Antibody Fv variants against the immunity repressor

The target is the immunity repressor: MATNDQDVALLQQVIAAELRAARARTGRTQEEVADLTGYHRSTVNRLLGGTRKVDVLQLIDLAKALDTTPGEILDAAQREYERKKDTGPDPK

The starting Fv, with VH and VL each numbered sequentially, is: VH: QVQLVQSGAEVKKPGASVKVSCKASGYTITSHVINWMRQAPGQGLEWMGWIVPLLRRTTYADKFQGRVTFTLDTSISTAYMELSRLRSDDTAVYYCARDFKGSGALDYWGQGTLVTVSS VL: DVVMTQSPLSLPVTLGQPASISCRSSQSLLHSDGETYLHWYLQKPGQSPQLLIYLVSNRYSGVPDRFSGSGSGTDFTLKISRVEAEDVGVYYCMQFVQFPATFGQGTKLEIK

In silico complex, binder last:
């Protein structure tokens, strides 16, 4: 239970971090991303902040607004998730 | 400066269709959601739906579902609303308006297009 | 659909006096993202609506500070501290917490 919940929370945070990196590369503000997608500005904030899970449809929409693809986001997120899950921040 | 300019007034018979244009200038039309509203003479405002230009995604109010279509021509920075099977109670001023900062508030409105449906 | 009810529907006001317009929604306008999606517009005679207040209490650019908005949940108020001749028109509240967006019936403000 606790280990599985921690893994899901980690993946959620890593996906959000990849979306934030994509946003930074475009130079767009969260309000501009909201305008591009029709999402409420606070929803964009929560999705990119990792306080709300990103579902598949949101990932598709956000990726388009961030000039990237769902595949690029997920590939980067999966690599970082596996790295953190296997070794942790301070490996032995 | 941001501006939305709509097509001119139209007179239609019941059963016909009307297509109202909304030309955007002063910004890139794909960067904001476009909403459509109408206002019958002496009445309040009614939201008809919206289009998210980047995603080519439309949402229509249930009342208009099956009769209204929103389209976009980005090459001329223009959004369109087409309403079919017109009835006399469709007589109204039709507005397009732009979403503000992802708030659902509408900061720029077109000047309105009067559509009169008479037998 | 969220029903938006304004009161009064007609509001005659003496120049220089305060005015207050109530807007009540049939359900909470607080979104799960923590924001309250309630906006106010003024439609001056012969014109398109113009945005006054967004997200309950934020004045849009260029709107005089005599306009203020307040409220939460289902009860909202637009106040004009000192009515001027240019404030004449119909005031609308609007929710966009969920589809479809809906407007109040309008409050016609007139100088008496």
């Amino acid at each position: 239970m606790a280990t599985n919940d921690q893994d899901v929370a980690l993946l959620q945070q890593v996906i959000a971090a990849e979306l934030r990196a994509a946003r930074a590369r475009t130079g767009r503000t969260q309000e501009e991303v909201a305008d591009l997608t029709g999402y409420h500005r606070s929803t964009v904030n929560r999705l990119l902040g990792g306080t709300r899970k990103v579902d598949v449809l949101q990932l598709i929409d956000l990726a388009k607004a961030l000039d990237t693809t769902p595949g690029e986001i997920l590939d980067a997120a999966q690599r970082e998730y596996e790295r953190k899950k296997d070794t942790g921040p301070d490996p032995k | 400066q941001v501006q939305l300019v709509q097509s001119g007034a139209e007179v239609k018979k019941p059963g016909a269709s009307v297509k109202v244009s909304c030309k955007a200038s002063g910004y890139t039309i794909t960067s904001h959601v476009i909403n459509w509203m109408r206002q019958a003479p002496g009445q309040g405002l009614e939201w008809m739906g919206w289009i998210v230009p980047l995603l080519r995604r439309t949402t229509y109010a249930d009342k208009f579902q099956g009769r209204v279509t929103f389209t976009l021509d980005t090459s001329i920075s223009t959004a369109y609303m087409e309403l079919s099977r017109l009835r006399s109670d469709d007589t109204a001023v039709y507005y397009c308006a732009r979403d503000f900062k992802g708030s659902g508030a509408l900061d720029y409105w077109g000047q309105g297009t009067l559509v009169t449906v008479s037998s | 659909d969220v029903v938006m009810t304004q009161s009064p529907l007609s509001l005659p006001v003496t120049l220089g006096q305060p005015a207050s317009i109530s807007c009540r929604s049939s359900q909470s306008l607080l979104h799960s993202d923590g924001e309250t999606y309630l906006h106010w517009y003024l439609q001056k005679p012969g014109q398109s609506p113009q945005l006054l207040i967004y997200l309950v209490s934020n004045r849009y650019s260029g709107v005089p500070d005599r306009f203020s908005g307040s409220g939460s949940g289902t009860d909202f108020t637009l106040k004009i501290s000192r009515v001027e001749a240019e404030d004449v028109g119909v005031y609308y509240c609007m929710q966009f917490v969920q589809f479809p967006a809906t407007f109040g019936q309008g409050t016609k403000l007139e100088i008496k």

Every structure and binding outcome described here is a computational prediction, not a measurement.

The first candidate makes the change VH H32→R in CDR-H1, where the histidine rests against target D35 and hydrogen-bonds to it. Computed binding goes down, and the starting Fv remains the parent. The arginine stays against D35 and forms a salt bridge, which looks favorable, so the contacts do not explain the drop.

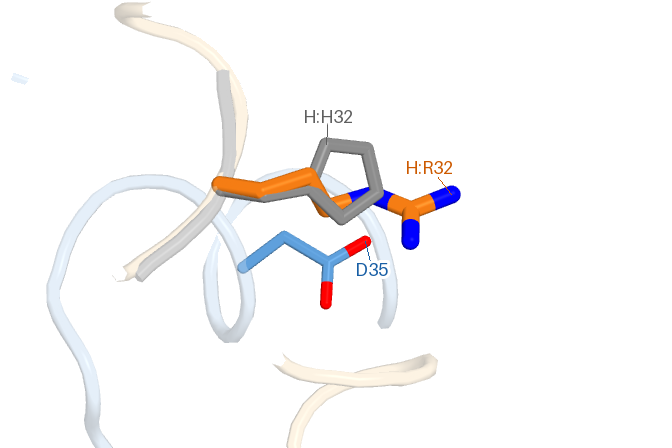
VH H32→R beside target D35, with the old side chain in gray, the new one in orange and the target in blue. Dashes in these pictures mark polar contacts in a single prediction; the text counts only contacts that most of the models share.

The next candidate combines VL Y37→F and VL F96→S. Both parent residues meet target H40, Y37 by packing and F96 through a backbone hydrogen bond. It ranks level with the parent and is not kept. F37 still lies against H40, but S96 only grazes it, and VL E35 loses its hydrogen bond to target S42. These hydrogen bonds may matter little, or one change may offset the other.

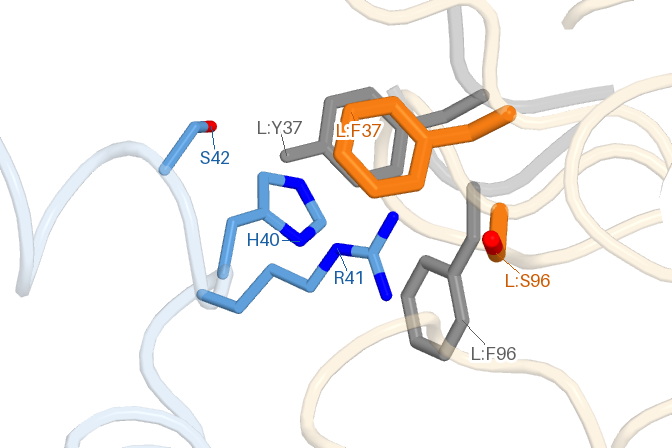
VL Y37→F and VL F96→S with target H40, R41 and S42.

VH L54→S is tried together with VL E35→D. The leucine, in CDR-H2, nestles against target L36, K64 and A65, while the glutamate, in CDR-L1, has a salt bridge to target R41 and a hydrogen bond to S42. This candidate ranks far lower and is dropped. The aspartate preserves the glutamate's interactions, whereas the serine trades packing for hydrogen bonds with the L36 backbone and with K64. Lost nonpolar contact is the likely cost, although the pair does not separate the changes.

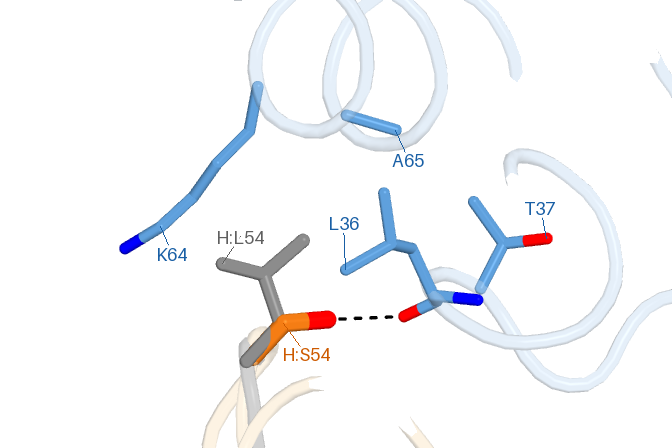
VH L54→S among target L36, T37, K64 and A65.

VL S32→K replaces a CDR-L1 serine whose backbone hydrogen-bonds to target R46. Computed binding goes up, and this candidate becomes the parent. The lysine itself only brushes target R46 and R52, but its neighbors adjust. VL E35 now packs against target R41 and S42 while giving up its hydrogen bond to S42, and VL Y37 gains one to that serine. The benefit probably comes from how the loop settles, since lysine has no charge attraction to arginines.

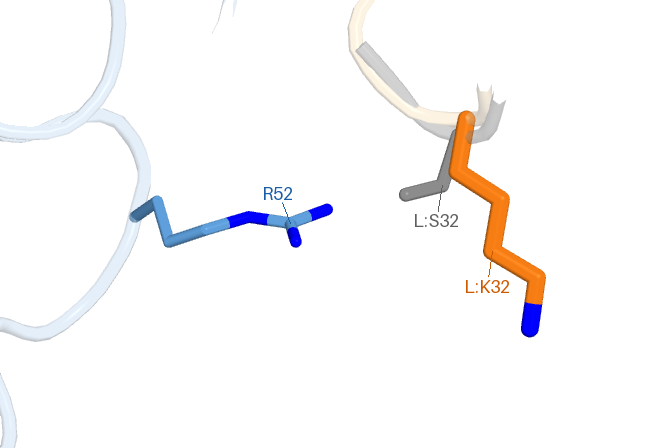
VL S32→K near target R52.

VL E35→D is now made alone, shortening the side chain that lies against target R41 and S42 and pairs with the charge of R41. The candidate ranks higher and takes over as parent. The aspartate retains the salt bridge and the contact with S42. VL D33 gains packing against target R52 and the VL G34 backbone bonds to S42, while backbone hydrogen bonds from VH V33 to target D35 and from VL V97 to target H40 disappear. A shorter acid may draw CDR-L1 closer to the target. The result also points to VH L54→S as the cause of the earlier fall, though the parent was different then.

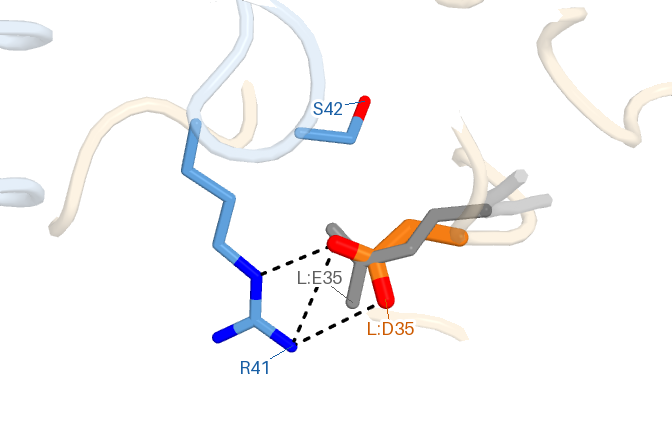
VL E35→D with target R41 and S42.

Another candidate pairs VH L54→H with VH F100→Y. L54 sits against target L36, K64 and A65, and F100, in CDR-H3, has only marginal contact with target D35. Computed binding goes down, so neither change is kept. The histidine touches L36 and K64 and hydrogen-bonds to the K64 backbone, but no longer packs against A65. The tyrosine stays peripheral, and VL V97 regains its bond to target H40. A polar ring may suit the largely nonpolar patch less well than leucine, but a cost from the tyrosine cannot be excluded.

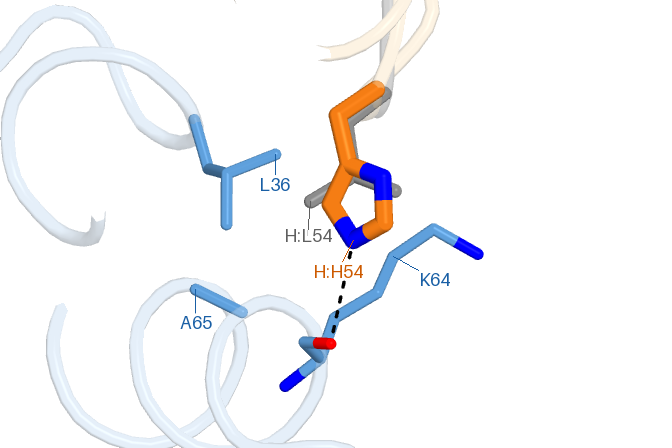
VH L54→H with target L36, K64 and A65.

VH S31→N and VH F100→R alter residues at the rim: S31 skims target D35 and L36, and F100 skims D35. The pair ranks far below the parent and is discarded. The asparagine now leans on L36, and VL D33 adds a hydrogen bond to target S42. However, hydrogen bonds from VH H32 to target D35 and between the backbones of VH G102 and target R41 are lost, as is the packing of VL H31 against target H40. One or both changes seem to disturb the seating of the Fv well beyond their own positions.

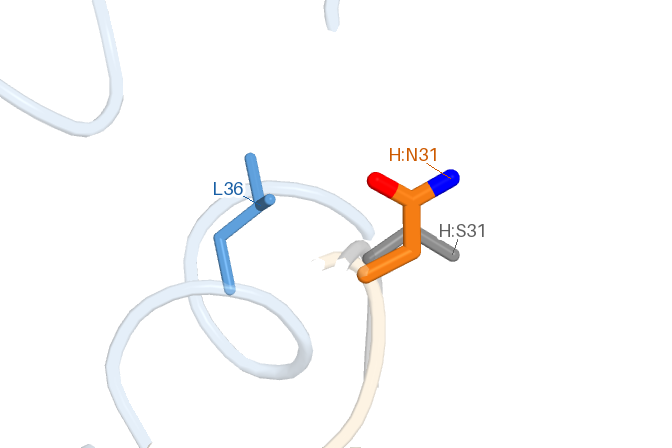
VH S31→N next to target L36.

VH H32→R returns, this time with VL L29→A. The histidine touches and hydrogen-bonds to target D35, while the leucine has no consistent contact with the target. Computed binding is essentially unchanged, and the parent stays. Arginine again forms a salt bridge with D35, and the alanine makes no lasting contact. Either the alanine or the updated parent could explain why the earlier penalty is absent, but the salt bridge brings no evident gain in either candidate.

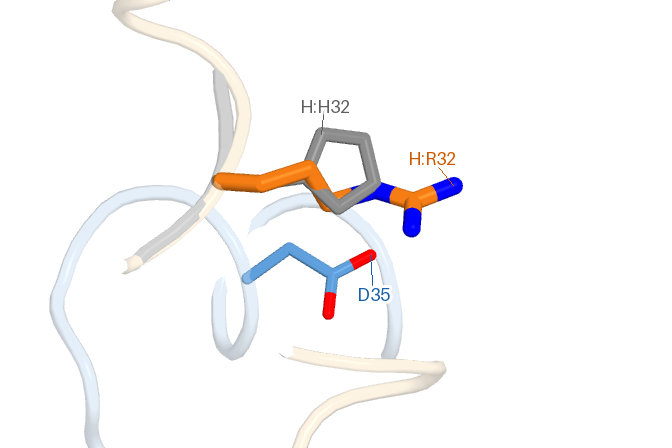
VH H32→R facing target D35.

VH V33→P puts a proline into CDR-H1, where the valine only lightly meets target D35 and G38. The candidate ranks about the same and is not carried forward. The proline ring settles against D35, and VH V52 picks up contact with G38. The loop appears to tolerate a more constrained backbone without profiting from the added packing.

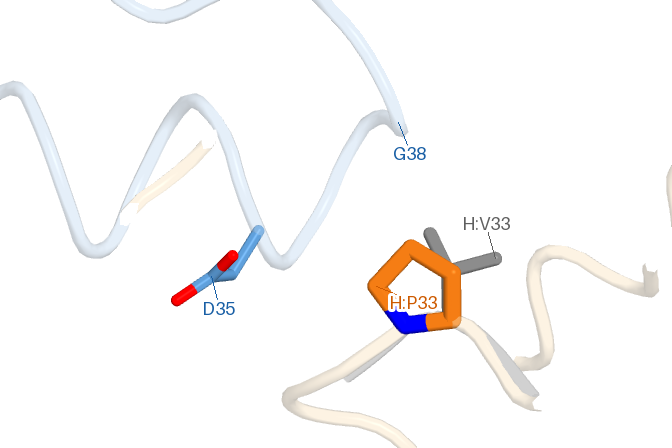
VH V33→P with target D35 and G38.

Next come VH V52→N and VL D33→E. The valine packs against target T37. The aspartate fits among target S42, T43, R46 and R52, with a hydrogen bond to T43 and a salt bridge to R52. Computed binding goes down sharply, and the parent is retained. The asparagine hydrogen-bonds to the backbone of target L36 and T37 in place of the valine's packing. The glutamate bridges to R46 and R52 but leaves T43, and VL G34 and VL D35 lose their contacts with S42, although VL H31 gains one. Burying a polar amide could be costly, and so could a longer acid that displaces CDR-L1; their shares are unknown.

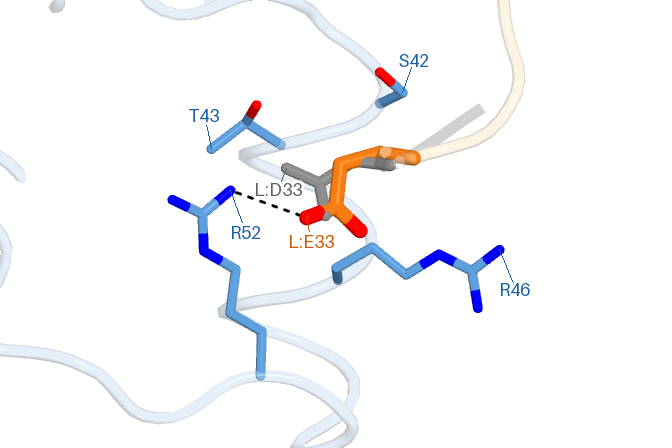
VL D33→E among target S42, T43, R46 and R52.

VH L54→I swaps the leucine lying against target L36, K64 and A65 for its isomer. It ranks lower, so the parent keeps leucine. Isoleucine reaches the same residues, and VH V33 recovers its backbone bond to target D35, so the contacts offer no clear explanation. Branching closer to the backbone may fit this loop less comfortably.

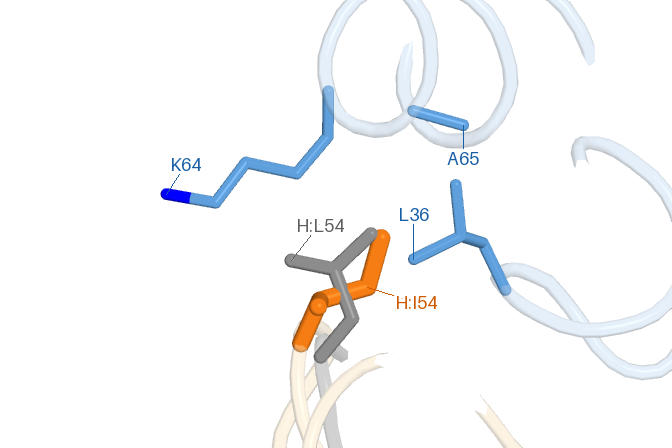
VH L54→I beside target L36, K64 and A65.

At the adjacent position, VH L55→Y replaces a leucine that contacts target T37, D61 and K64. The candidate ranks far lower and is set aside. The prediction yields no reliable arrangement of the complex, so new contacts cannot be assigned. The long aromatic side chain may simply be too large for the space.

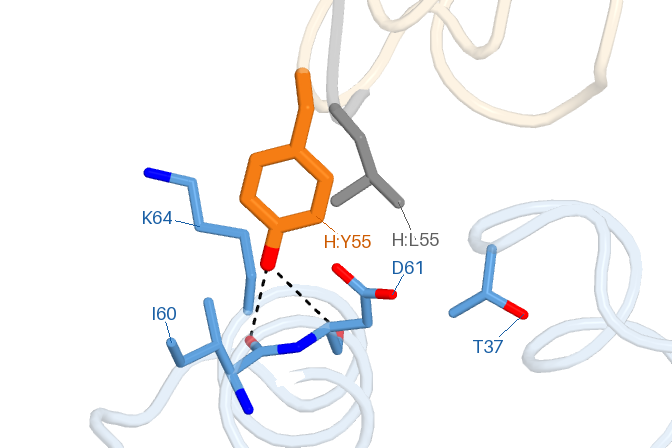
VH L55→Y with target T37, I60, D61 and K64.

VH V52→Q changes the valine that rests on target T37. Computed binding goes down steeply, leaving the parent in place. Here too the Fv cannot be positioned with confidence. Together with the asparagine candidate, this suggests that the site prefers a compact nonpolar side chain to an amide.

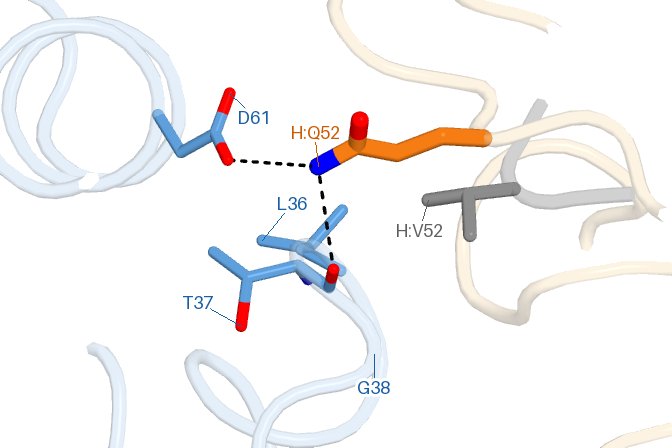
VH V52→Q with target L36, T37, G38 and D61.

VH G102→K is combined with VL D33→H. The CDR-H3 glycine uses its backbone to hydrogen-bond to target D35 and the R41 backbone, while the aspartate engages target S42, T43, R46 and R52. This candidate ranks much lower and is not adopted. Its modelled binding geometry is too uncertain to interpret. A lysine could obstruct the close backbone approach that glycine allows, and histidine removes a negative charge beside the target's arginines, so either change could be responsible.

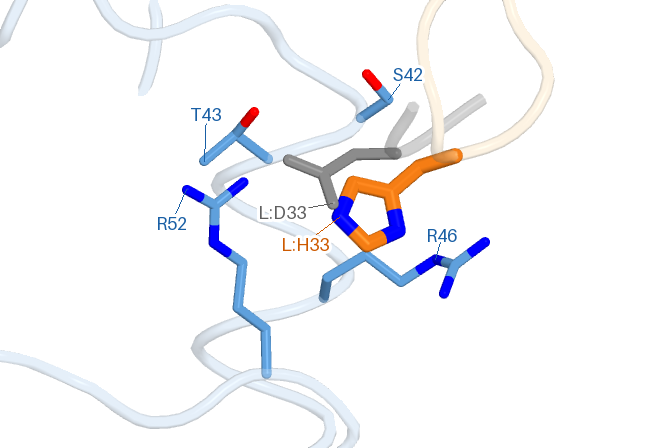
VL D33→H, laid onto the parent's pose, with target S42, T43, R46 and R52.

VH L54→F comes with VH D99→G. The leucine contacts target L36, K64 and A65, and the CDR-H3 aspartate holds its negative charge close to that of target D35. Computed binding goes up, and both changes pass into the parent. Phenylalanine covers the same patch and adds a hydrogen bond from its backbone to K64, while the glycine hardly reaches D35. VL V97 regains its backbone bond to target H40, and VH L55 loses contact with K64. A broader nonpolar surface and relief of charge repulsion are both plausible reasons, and neither is tested alone.

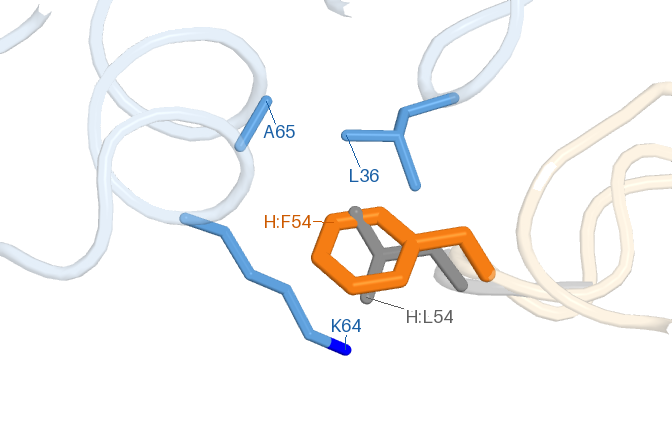
VH L54→F against target L36, K64 and A65.

The best design overall carries VH L54→F, VH D99→G, VL S32→K and VL E35→D, and its computed binding is far above that of the starting Fv. Its sequence is: VH: QVQLVQSGAEVKKPGASVKVSCKASGYTITSHVINWMRQAPGQGLEWMGWIVPFLRRTTYADKFQGRVTFTLDTSISTAYMELSRLRSDDTAVYYCARGFKGSGALDYWGQGTLVTVSS VL: DVVMTQSPLSLPVTLGQPASISCRSSQSLLHKDGDTYLHWYLQKPGQSPQLLIYLVSNRYSGVPDRFSGSGSGTDFTLKISRVEAEDVGVYYCMQFVQFPATFGQGTKLEIK

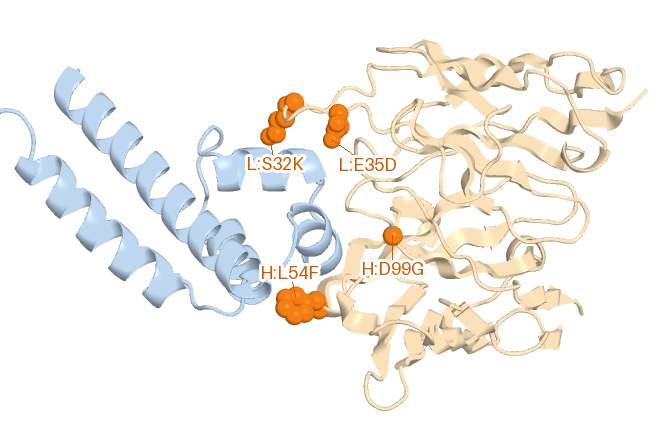
The whole final complex, with the target in pale blue, the Fv in pale orange and the side chains that differ from the start as orange spheres.

The predictions favor a binder that meets target L36, T37, G38, K64 and A65 with well-fitted nonpolar side chains from CDR-H2. In VH this means W50, a compact valine at 52, phenylalanine or leucine at 54 and leucine at 55, with R57 alongside to pair with target D61. Around target D35 and R41, they favor VH H32 and the backbone hydrogen bonds of VH K101 and G102, probably with no acid at VH 99.

On the target's basic side, the predictions favor short acids in CDR-L1, with VL D33 pairing with target R52 and VL D35 with target R41. VL K32 appears to help seat that loop, while VL H31, VL Y37 and the CDR-L3 backbone hold target H40.

The changes to avoid, as computed, are glutamine at VH 52, isoleucine at VH 54 and tyrosine at VH 55, and arginine at VH 32 offers no gain. Paired changes also argue, less firmly, against asparagine at VH 52, polar residues at VH 54, a large residue at VH 102, replacement of VL D33, and VH S31→N with F100→R. An added hydrogen bond or salt bridge is not enough to raise predicted binding to this target, which seems to depend more on preserving nonpolar packing and a close backbone fit.